# Mutating a nanobody against a NifU domain protein

The target is a NIF system FeS cluster assembly NifU N-terminal domain-containing protein from unclassified Acidobacteriota.

Target sequence: MFTQQLLDYFYNPRNAGELPSPAITTEATNPACGDILQLSVLVKDGMIEAVRFKAQGCVASVACGSILTEIAKGKTLAEAAQIKAEDLSNSLGGLPQHSRHAALLAIDALQTVIKSAQKTPRETP

Starting nanobody, numbered sequentially along the chain: QVQLQESGGGLVQPGGSLRLSCAASGSISDYNVMGWYRQVPGKERELVATIFEDGELYFADSARGRFTISRGNAKNTVYLQMNNLKPEDTAVYYCWSVDLGPWYEKTWGQGTQVTVSS

A model of the two together, with the target as the first chain:
């Protein structure tokens, strides 16, 4: 059973969408169910200045993506790397057991974008 | 692209009943979630009821026990049966829909007025 807090983040997702270049956009996919979470992150001076998300597949993935964007905004890349799936679950009032995968997917997406931000090439054509 | 059309609103006396309908047109997947919000002018919107893609239901405390939500046969229509209506149920009722198959996108209807007055 979803909490009212989780349902609020599903009904009214914060930071839904995508950021244009030079933001970095990456995706994470759960190969078992096919859920997808996309993160777009604008990093300035080593800090996450702006973040947007898109999700598909399930209610909890939308809610986890949304809360993750609120928690990650304003953090350094090092601080953001410390965000854990249990932090997302606790912020949503607890995840049902069958929805725990959504928090793990969101953290995978975050780790992927942090990795990309640390390796972003600086090339002009 | 999805469009939503509400109907069934109107004036009713306290204790009465109304049934709202919402029909979705356009492409809808089997992962569609539909529901109802309501808004009294000058106040924030309030979630009323949701029917999830798997048929599970959610009701706000203000609606629990008095309202029911169901889908039509084709899953592109949703009904809100409102019983034992009270003056505080007076609001514009908005249908909404989310399709979880593609990227999350929420669609709203135009709204239908429900007025509960003696």
């Amino acid at each position: 059973m979803f909490t009212q807090q989780l349902l609020d983040y599903f009904y009214n997702p914060r930071n839904a969408g995508e950021l244009p270049s030079p933001a970095i956009t990456t995706e994470a996919t759960n190969p078992a169910c096919g859920d997808i979470l996309q993160l777009s992150v604008l990093v300035k001076d080593g800090m996450i200045e702006a973040v947007r998300f898109k999700a598909q597949g399930c209610v909890a993935s939308v809610a986890c993506g949304s809360i993750l964007t609120e928690i990650a905004k304003g953090k350094t890349l090092a601080e953001a790397a410390q965000i854990k799936a249990e932090d997302l679950s606790n912020s949503l009032g607890g995840l049902p057991q069958h929805s725990r995968h959504a928090a793990l997917l969101a953290i995978d997406a975050l780790q992927t974008v942090i990795k990309s931000a640390q390796k972003t090439p600086r090339e002009t054509p | 692209q999805v469009q939503l059309q509400e109907s069934g609103g109107g004036l009713v006396q306290p204790g009465g009943s109304l049934r709202l309908s919402c029909a979705a047109s356009g492409s809808i997947s089997d992962y569609n979630v539909m529901g109802w919000y309501r808004q009294v002018p000058g106040k924030e919107r309030e979630l009323v009821a949701t029917i999830f893609e798997d048929g599970e239901l959610y009701f706000a405390d203000s609606a629990r026990g008095r309202f029911t939500i169901s889908r039509g046969n084709a899953k592109n229509t949703v009904y809100l049966q409102m019983n034992n209506l009270k003056p505080e149920d007076t609001a514009v009722y908005y249908c909404w829909s989310v399709d979880l198959g593609p990227w999350y996108e929420k669609t709203w209807g135009q709204g239908t007025q429900v007025t509960v007055s003696s």

All structures and effects described here are computed, not measured by experiment.

## F52M

The first variant carries F52M, and the predicted verdict is strongly stabilizing for binding. In the binder's CDR2, Phe52 rests against target Leu7 and Val59, whereas Met52 only grazes these and Tyr11. Binder Tyr58 trades its hydrogen bond to target Gln4 for one to the Phe2 backbone and reaches Met1, while binder Leu100 meets target Phe10. Flexible methionine may let its neighbors settle more favorably. This variant becomes the parent sequence, the best design so far, against which new variants are judged.

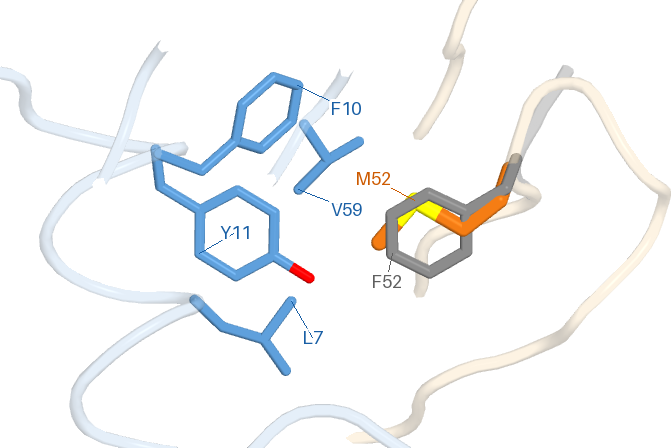
F52M beside target Leu7, Phe10, Tyr11 and Val59, with the old side chain gray, the new one orange and target residues blue. The close-ups each come from a single predicted structure, whose polar contacts are dashed; only those that persist from model to model count as bonds in the text.

## W103M

According to the prediction, W103M makes the binder far worse at holding the target. Trp103 in CDR3 covers target Ile36, Lys54, Ala55 and Gln56, and with methionine the complex cannot be modelled reliably. A thin chain probably cannot replace the broad indole ring.

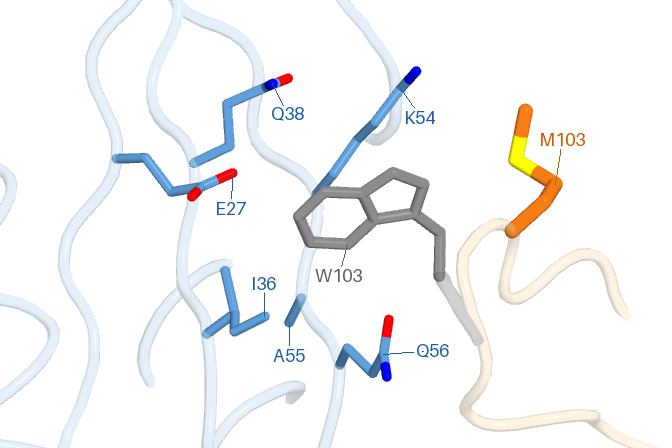
W103M with target Ile36, Lys54, Ala55 and Gln56.

## V33T, Y58W and Y104W

With V33T, Y58W and Y104W, predicted binding is far down against the parent sequence. In the parent, Val33 in CDR1 touches target Phe10, and Tyr58 holds the target's N-terminus. Tyr104 in CDR3 lies against target Phe10, Pro13 and Val62 and hydrogen-bonds to the backbone of Phe10 and Tyr11. The variant has no dependable placement. Added polarity at 33 or either larger ring could be responsible.

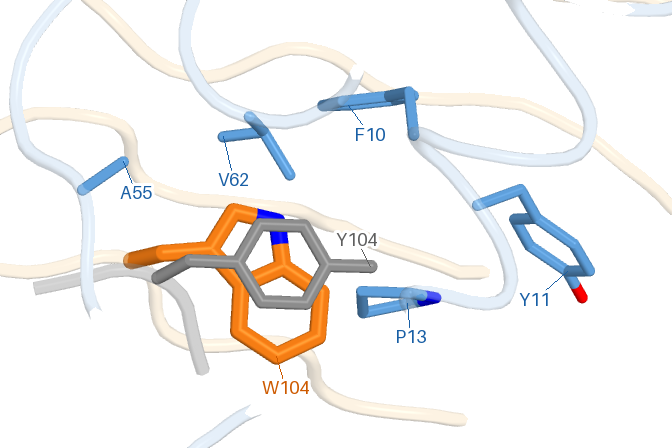
Y104W with target Phe10, Tyr11, Pro13, Ala55 and Val62.

## M52I

The computed verdict on M52I is strongly destabilizing for binding. Met52's light contacts with target Leu7, Tyr11 and Val59 give way to an uncertain docking. Isoleucine is also hydrophobic, so its stiffer, branched shape is the likelier problem.

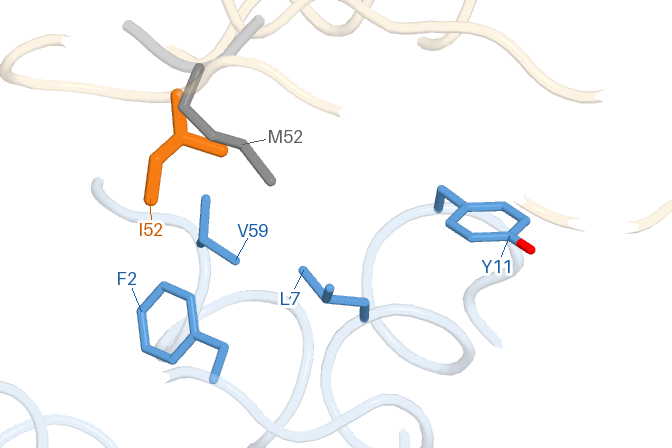
M52I with target Phe2, Leu7, Tyr11 and Val59.

## E56K

E56K is predicted to leave the binder about as good at holding the target. Glu56 in CDR2 only brushes target Met1, and lysine finds no lasting partner. Binder Leu100 also loses its contact with target Phe10. The parent keeps Glu56.

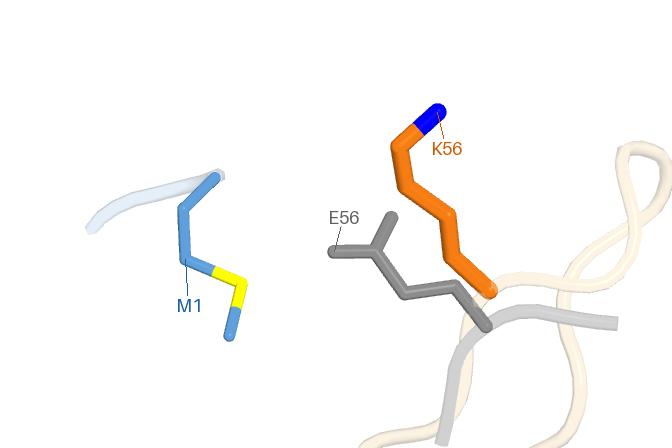
E56K near target Met1.

## L57T

L57T on the binder sends predicted binding up relative to the parent sequence. Leu57 in CDR2 has no consistent contact, and Thr57 just reaches target Met1. So faint a touch explains little, though a smaller, polar residue may suit this peripheral spot. Thr57 is carried forward.

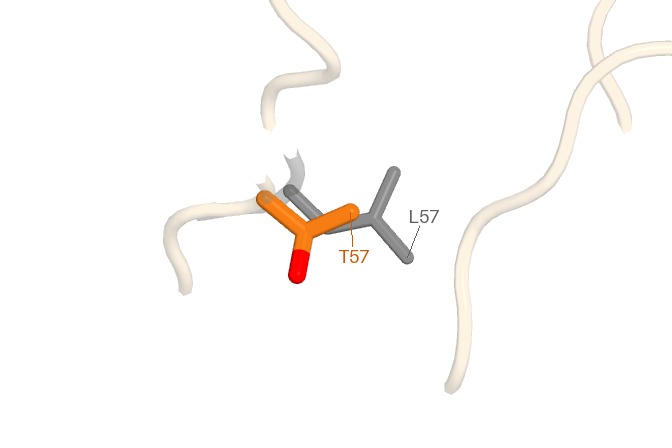
L57T, with no target residue close enough to be drawn.

## G101R

The G101R variant is computed to be destabilizing for binding. Gly101 in CDR3 only skims target Gln56. Arginine leans on Gln56, hydrogen-bonds to it and forms a salt bridge with target Asp35, while the binder's Pro102 backbone also bonds to Gln56. These additions do not explain the decline, but the cost of immobilizing a long, charged side chain might. Gly101 stays.

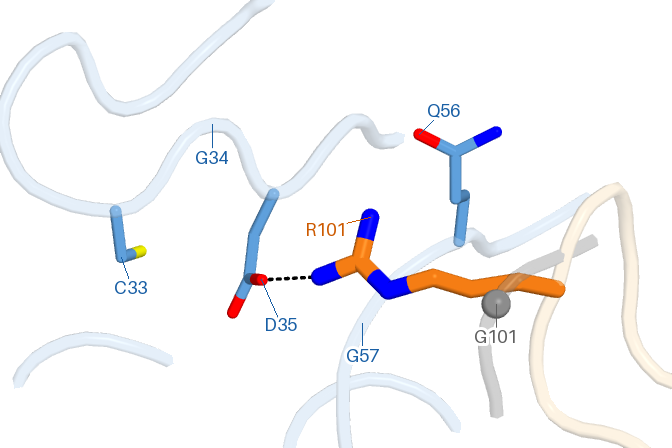
G101R with target Cys33, Gly34, Asp35, Gln56 and Gly57.

## Y31D

According to the prediction, Y31D makes the binder better at holding the target. Neither residue at this CDR1 position touches the target steadily, but the backbone of binder Gly101 gains a hydrogen bond to target Gln56. The benefit may be indirect, through the seating of CDR3. Asp31 joins the parent sequence.

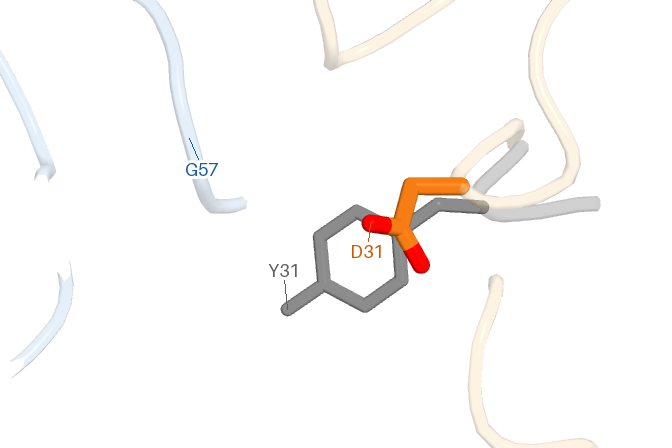
Y31D near target Gly57.

## Y58T

Y58T takes predicted binding far below that of the parent sequence. Binder Tyr58 lies against target Met1, Phe2 and Leu7 and hydrogen-bonds to the Phe2 backbone. With threonine, no convincing complex emerges. It keeps a hydroxyl but presumably lacks the ring surface and reach needed here.

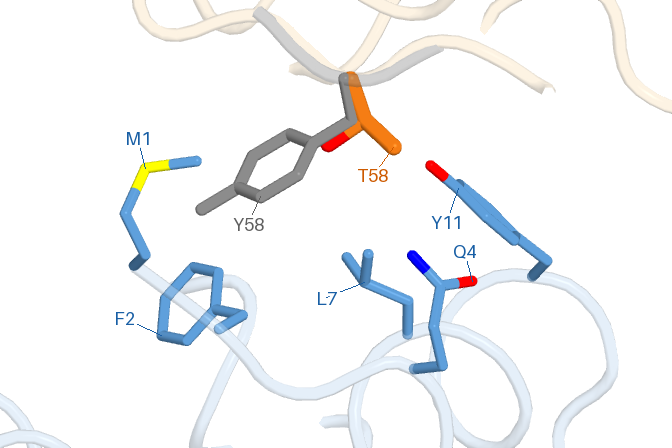
Y58T laid onto the parent's pose, with target Met1, Phe2, Gln4, Leu7 and Tyr11.

## E56K with Asp31 and Thr57 present

On this parent, the predicted verdict for E56K is strongly destabilizing for binding. As before, only a faint touch on target Met1 disappears at the mutated position, which cannot explain the drop. The parent has since acquired Asp31 and Thr57, so a mutation's effect appears to depend on its background.

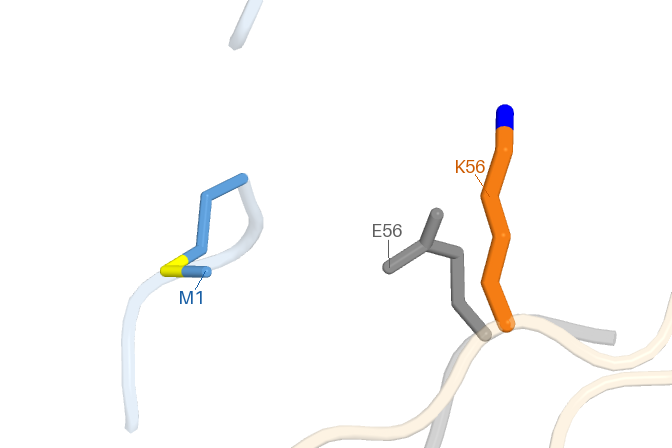
E56K in the updated parent, near target Met1.

## V33P, T57I and Y58L

Together, V33P, T57I and Y58L are predicted to make the binder far worse at holding the target. The parent uses these positions to touch target Phe10 and the N-terminal segment, and the variant cannot be docked with confidence. Leucine lacks Tyr58's hydroxyl and proline may distort the backbone, but their effects cannot be separated.

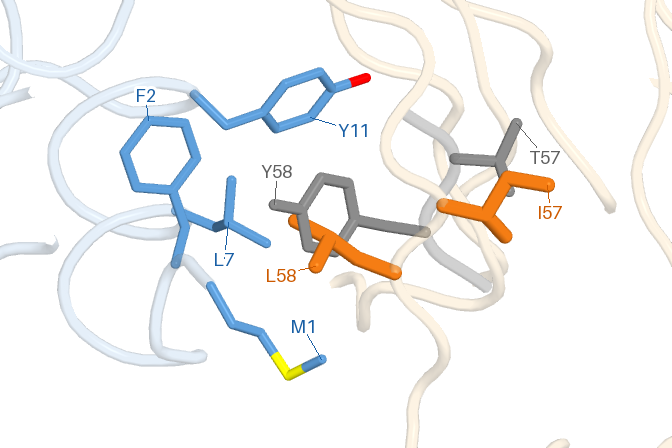
Y58L and T57I with target Met1, Phe2, Leu7 and Tyr11.

## T50V

With T50V, computed binding falls sharply against the parent sequence. Thr50 in CDR2 both touches and hydrogen-bonds to target Tyr11, and with valine the binding mode becomes uncertain. Valine is nearly the same shape but has a methyl in place of the hydroxyl, which points to the hydrogen bond as the important feature.

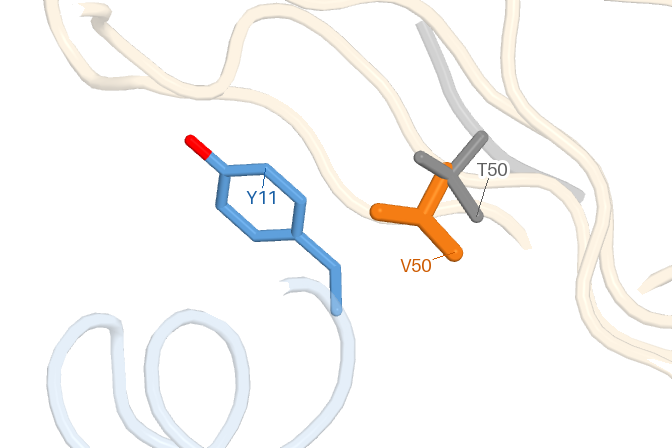
T50V with target Tyr11.

## G101A, P102G and K106I

The combination of G101A, P102G and K106I in CDR3 is predicted to be stabilizing for binding. Ala101 only grazes target Gln56, without Gly101's backbone hydrogen bond. Gly102, like proline, sits lightly by target Ala55 and Gln56. Ile106 brushes target Tyr11, giving up Lys106's bond to its backbone. The contacts do not account for the gain, and no single mutation can take credit. All three pass into the parent sequence.

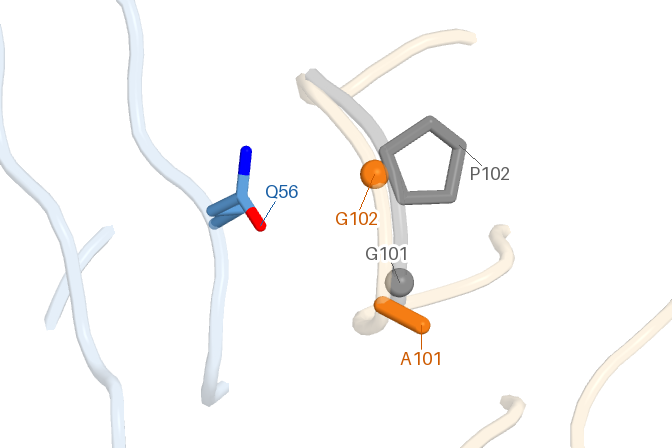
P102G and G101A with target Gln56.

## D30S, M52F and I106R

According to the prediction, D30S, M52F and I106R make the binder far worse at holding the target. Position 30 in CDR1 stays out of steady contact. Phe52 presses on target Phe2, Leu7 and Val59, and Arg106 hydrogen-bonds to the target's Tyr11 backbone, but binder Tyr58 loses its hold on Phe2. This fits the earlier preference for Met52, although the other mutations may contribute.

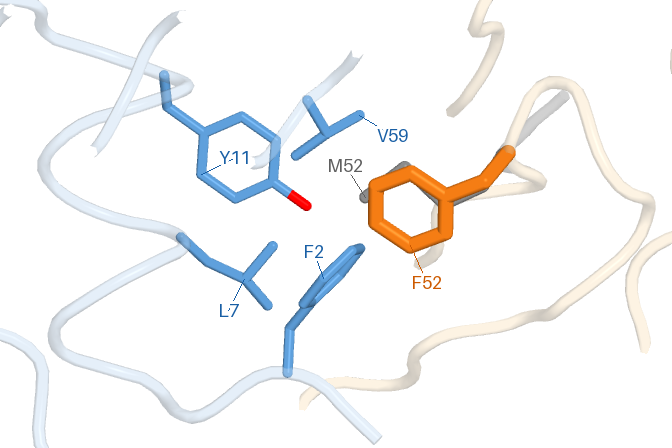
M52F with target Phe2, Leu7, Tyr11 and Val59.

## L100Y, G102I and Y104R

With L100Y, G102I and Y104R in CDR3, predicted binding is far down on the parent sequence. In the parent, Leu100 nestles against target Gly57 and Cys58, and the main chains of Leu100 and Tyr104 hydrogen-bond to those of target Gly57 and Ala55, respectively. The variant finds no trustworthy fit. Extra bulk may disturb this pairing, or arginine may clash chemically with the nonpolar surface around target Phe10.

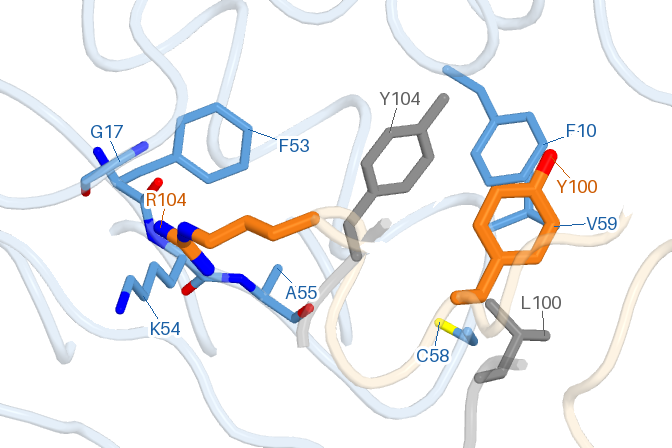
Y104R and L100Y laid onto the parent's pose, with target Phe10, Lys54, Ala55, Cys58 and Val59.

## L100A, W103I and Y104F

The computed verdict on L100A, W103I and Y104F is strongly destabilizing for binding, and the binder's position is left unresolved. Alanine and isoleucine offer less surface to the target's stretch from Lys54 to Cys58, and phenylalanine lacks a hydroxyl for the backbone of target Phe10 and Tyr11. Any of these losses could matter.

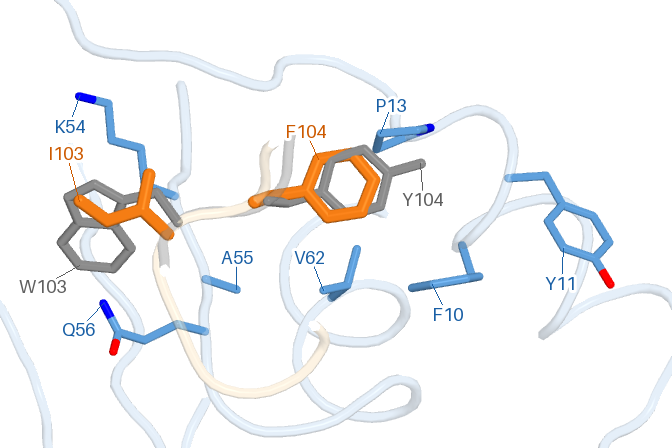
Y104F and W103I laid onto the parent's pose, with target Phe10, Tyr11, Pro13, Lys54, Ala55 and Gln56.

## Y58V, W103F and I106T

Y58V, W103F and I106T are predicted to leave the binder far worse at holding the target, with no reliable model of the complex. Ile106 only brushes target Tyr11, so the likelier causes are the loss of Tyr58's hold on target Phe2 and Leu7 and the smaller ring over target Ile36. Neither is isolated here.

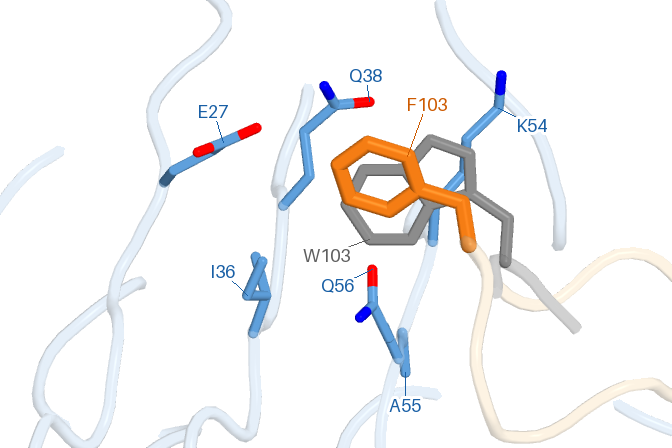
W103F with target Ile36, Lys54, Ala55 and Gln56.

## The resulting design

The best design carries Y31D, F52M, L57T, G101A, P102G and K106I. It is predicted to bind far better than the starting nanobody, and its interface is modelled with confidence.

Final sequence: QVQLQESGGGLVQPGGSLRLSCAASGSISDDNVMGWYRQVPGKERELVATIMEDGETYFADSARGRFTISRGNAKNTVYLQMNNLKPEDTAVYYCWSVDLAGWYEITWGQGTQVTVSS

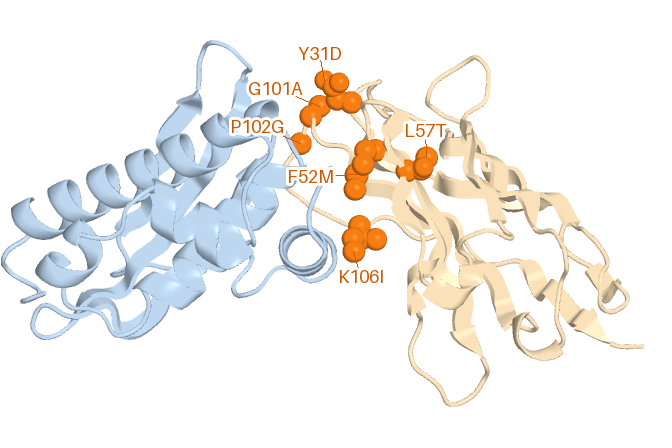
The whole final complex, with the target pale blue, the binder pale orange and side chains that differ from the start as orange spheres.

## What this target wants from a binder

The predictions favor nonpolar cover for the target's helical Phe10 and Tyr11, supplied by binder Val33, Leu47, Trp96 and Val98, together with a hydroxyl at binder position 50 to bond to Tyr11. They favor tyrosine at 58 for target Phe2 and Leu7, and the broad ring of Trp103 over target Ile36 and Lys54 to Gln56. Binder Leu100 and Tyr104 pair with the target's backbone and are worth keeping, although they are only ever changed alongside other mutations.

Around this core, the predictions favor flexible methionine at binder position 52, threonine at 57, aspartate at 31, and Ala101, Gly102 and Ile106 as a set. They disfavor shrinking Tyr58 or Trp103, removing the Thr50 hydroxyl, placing phenylalanine or isoleucine at 52, and introducing arginine at 101 or, in the later background, lysine at 56. The modelled gains come from the margins of the interface with its anchors preserved, and extra contacts alone are no guarantee of improvement.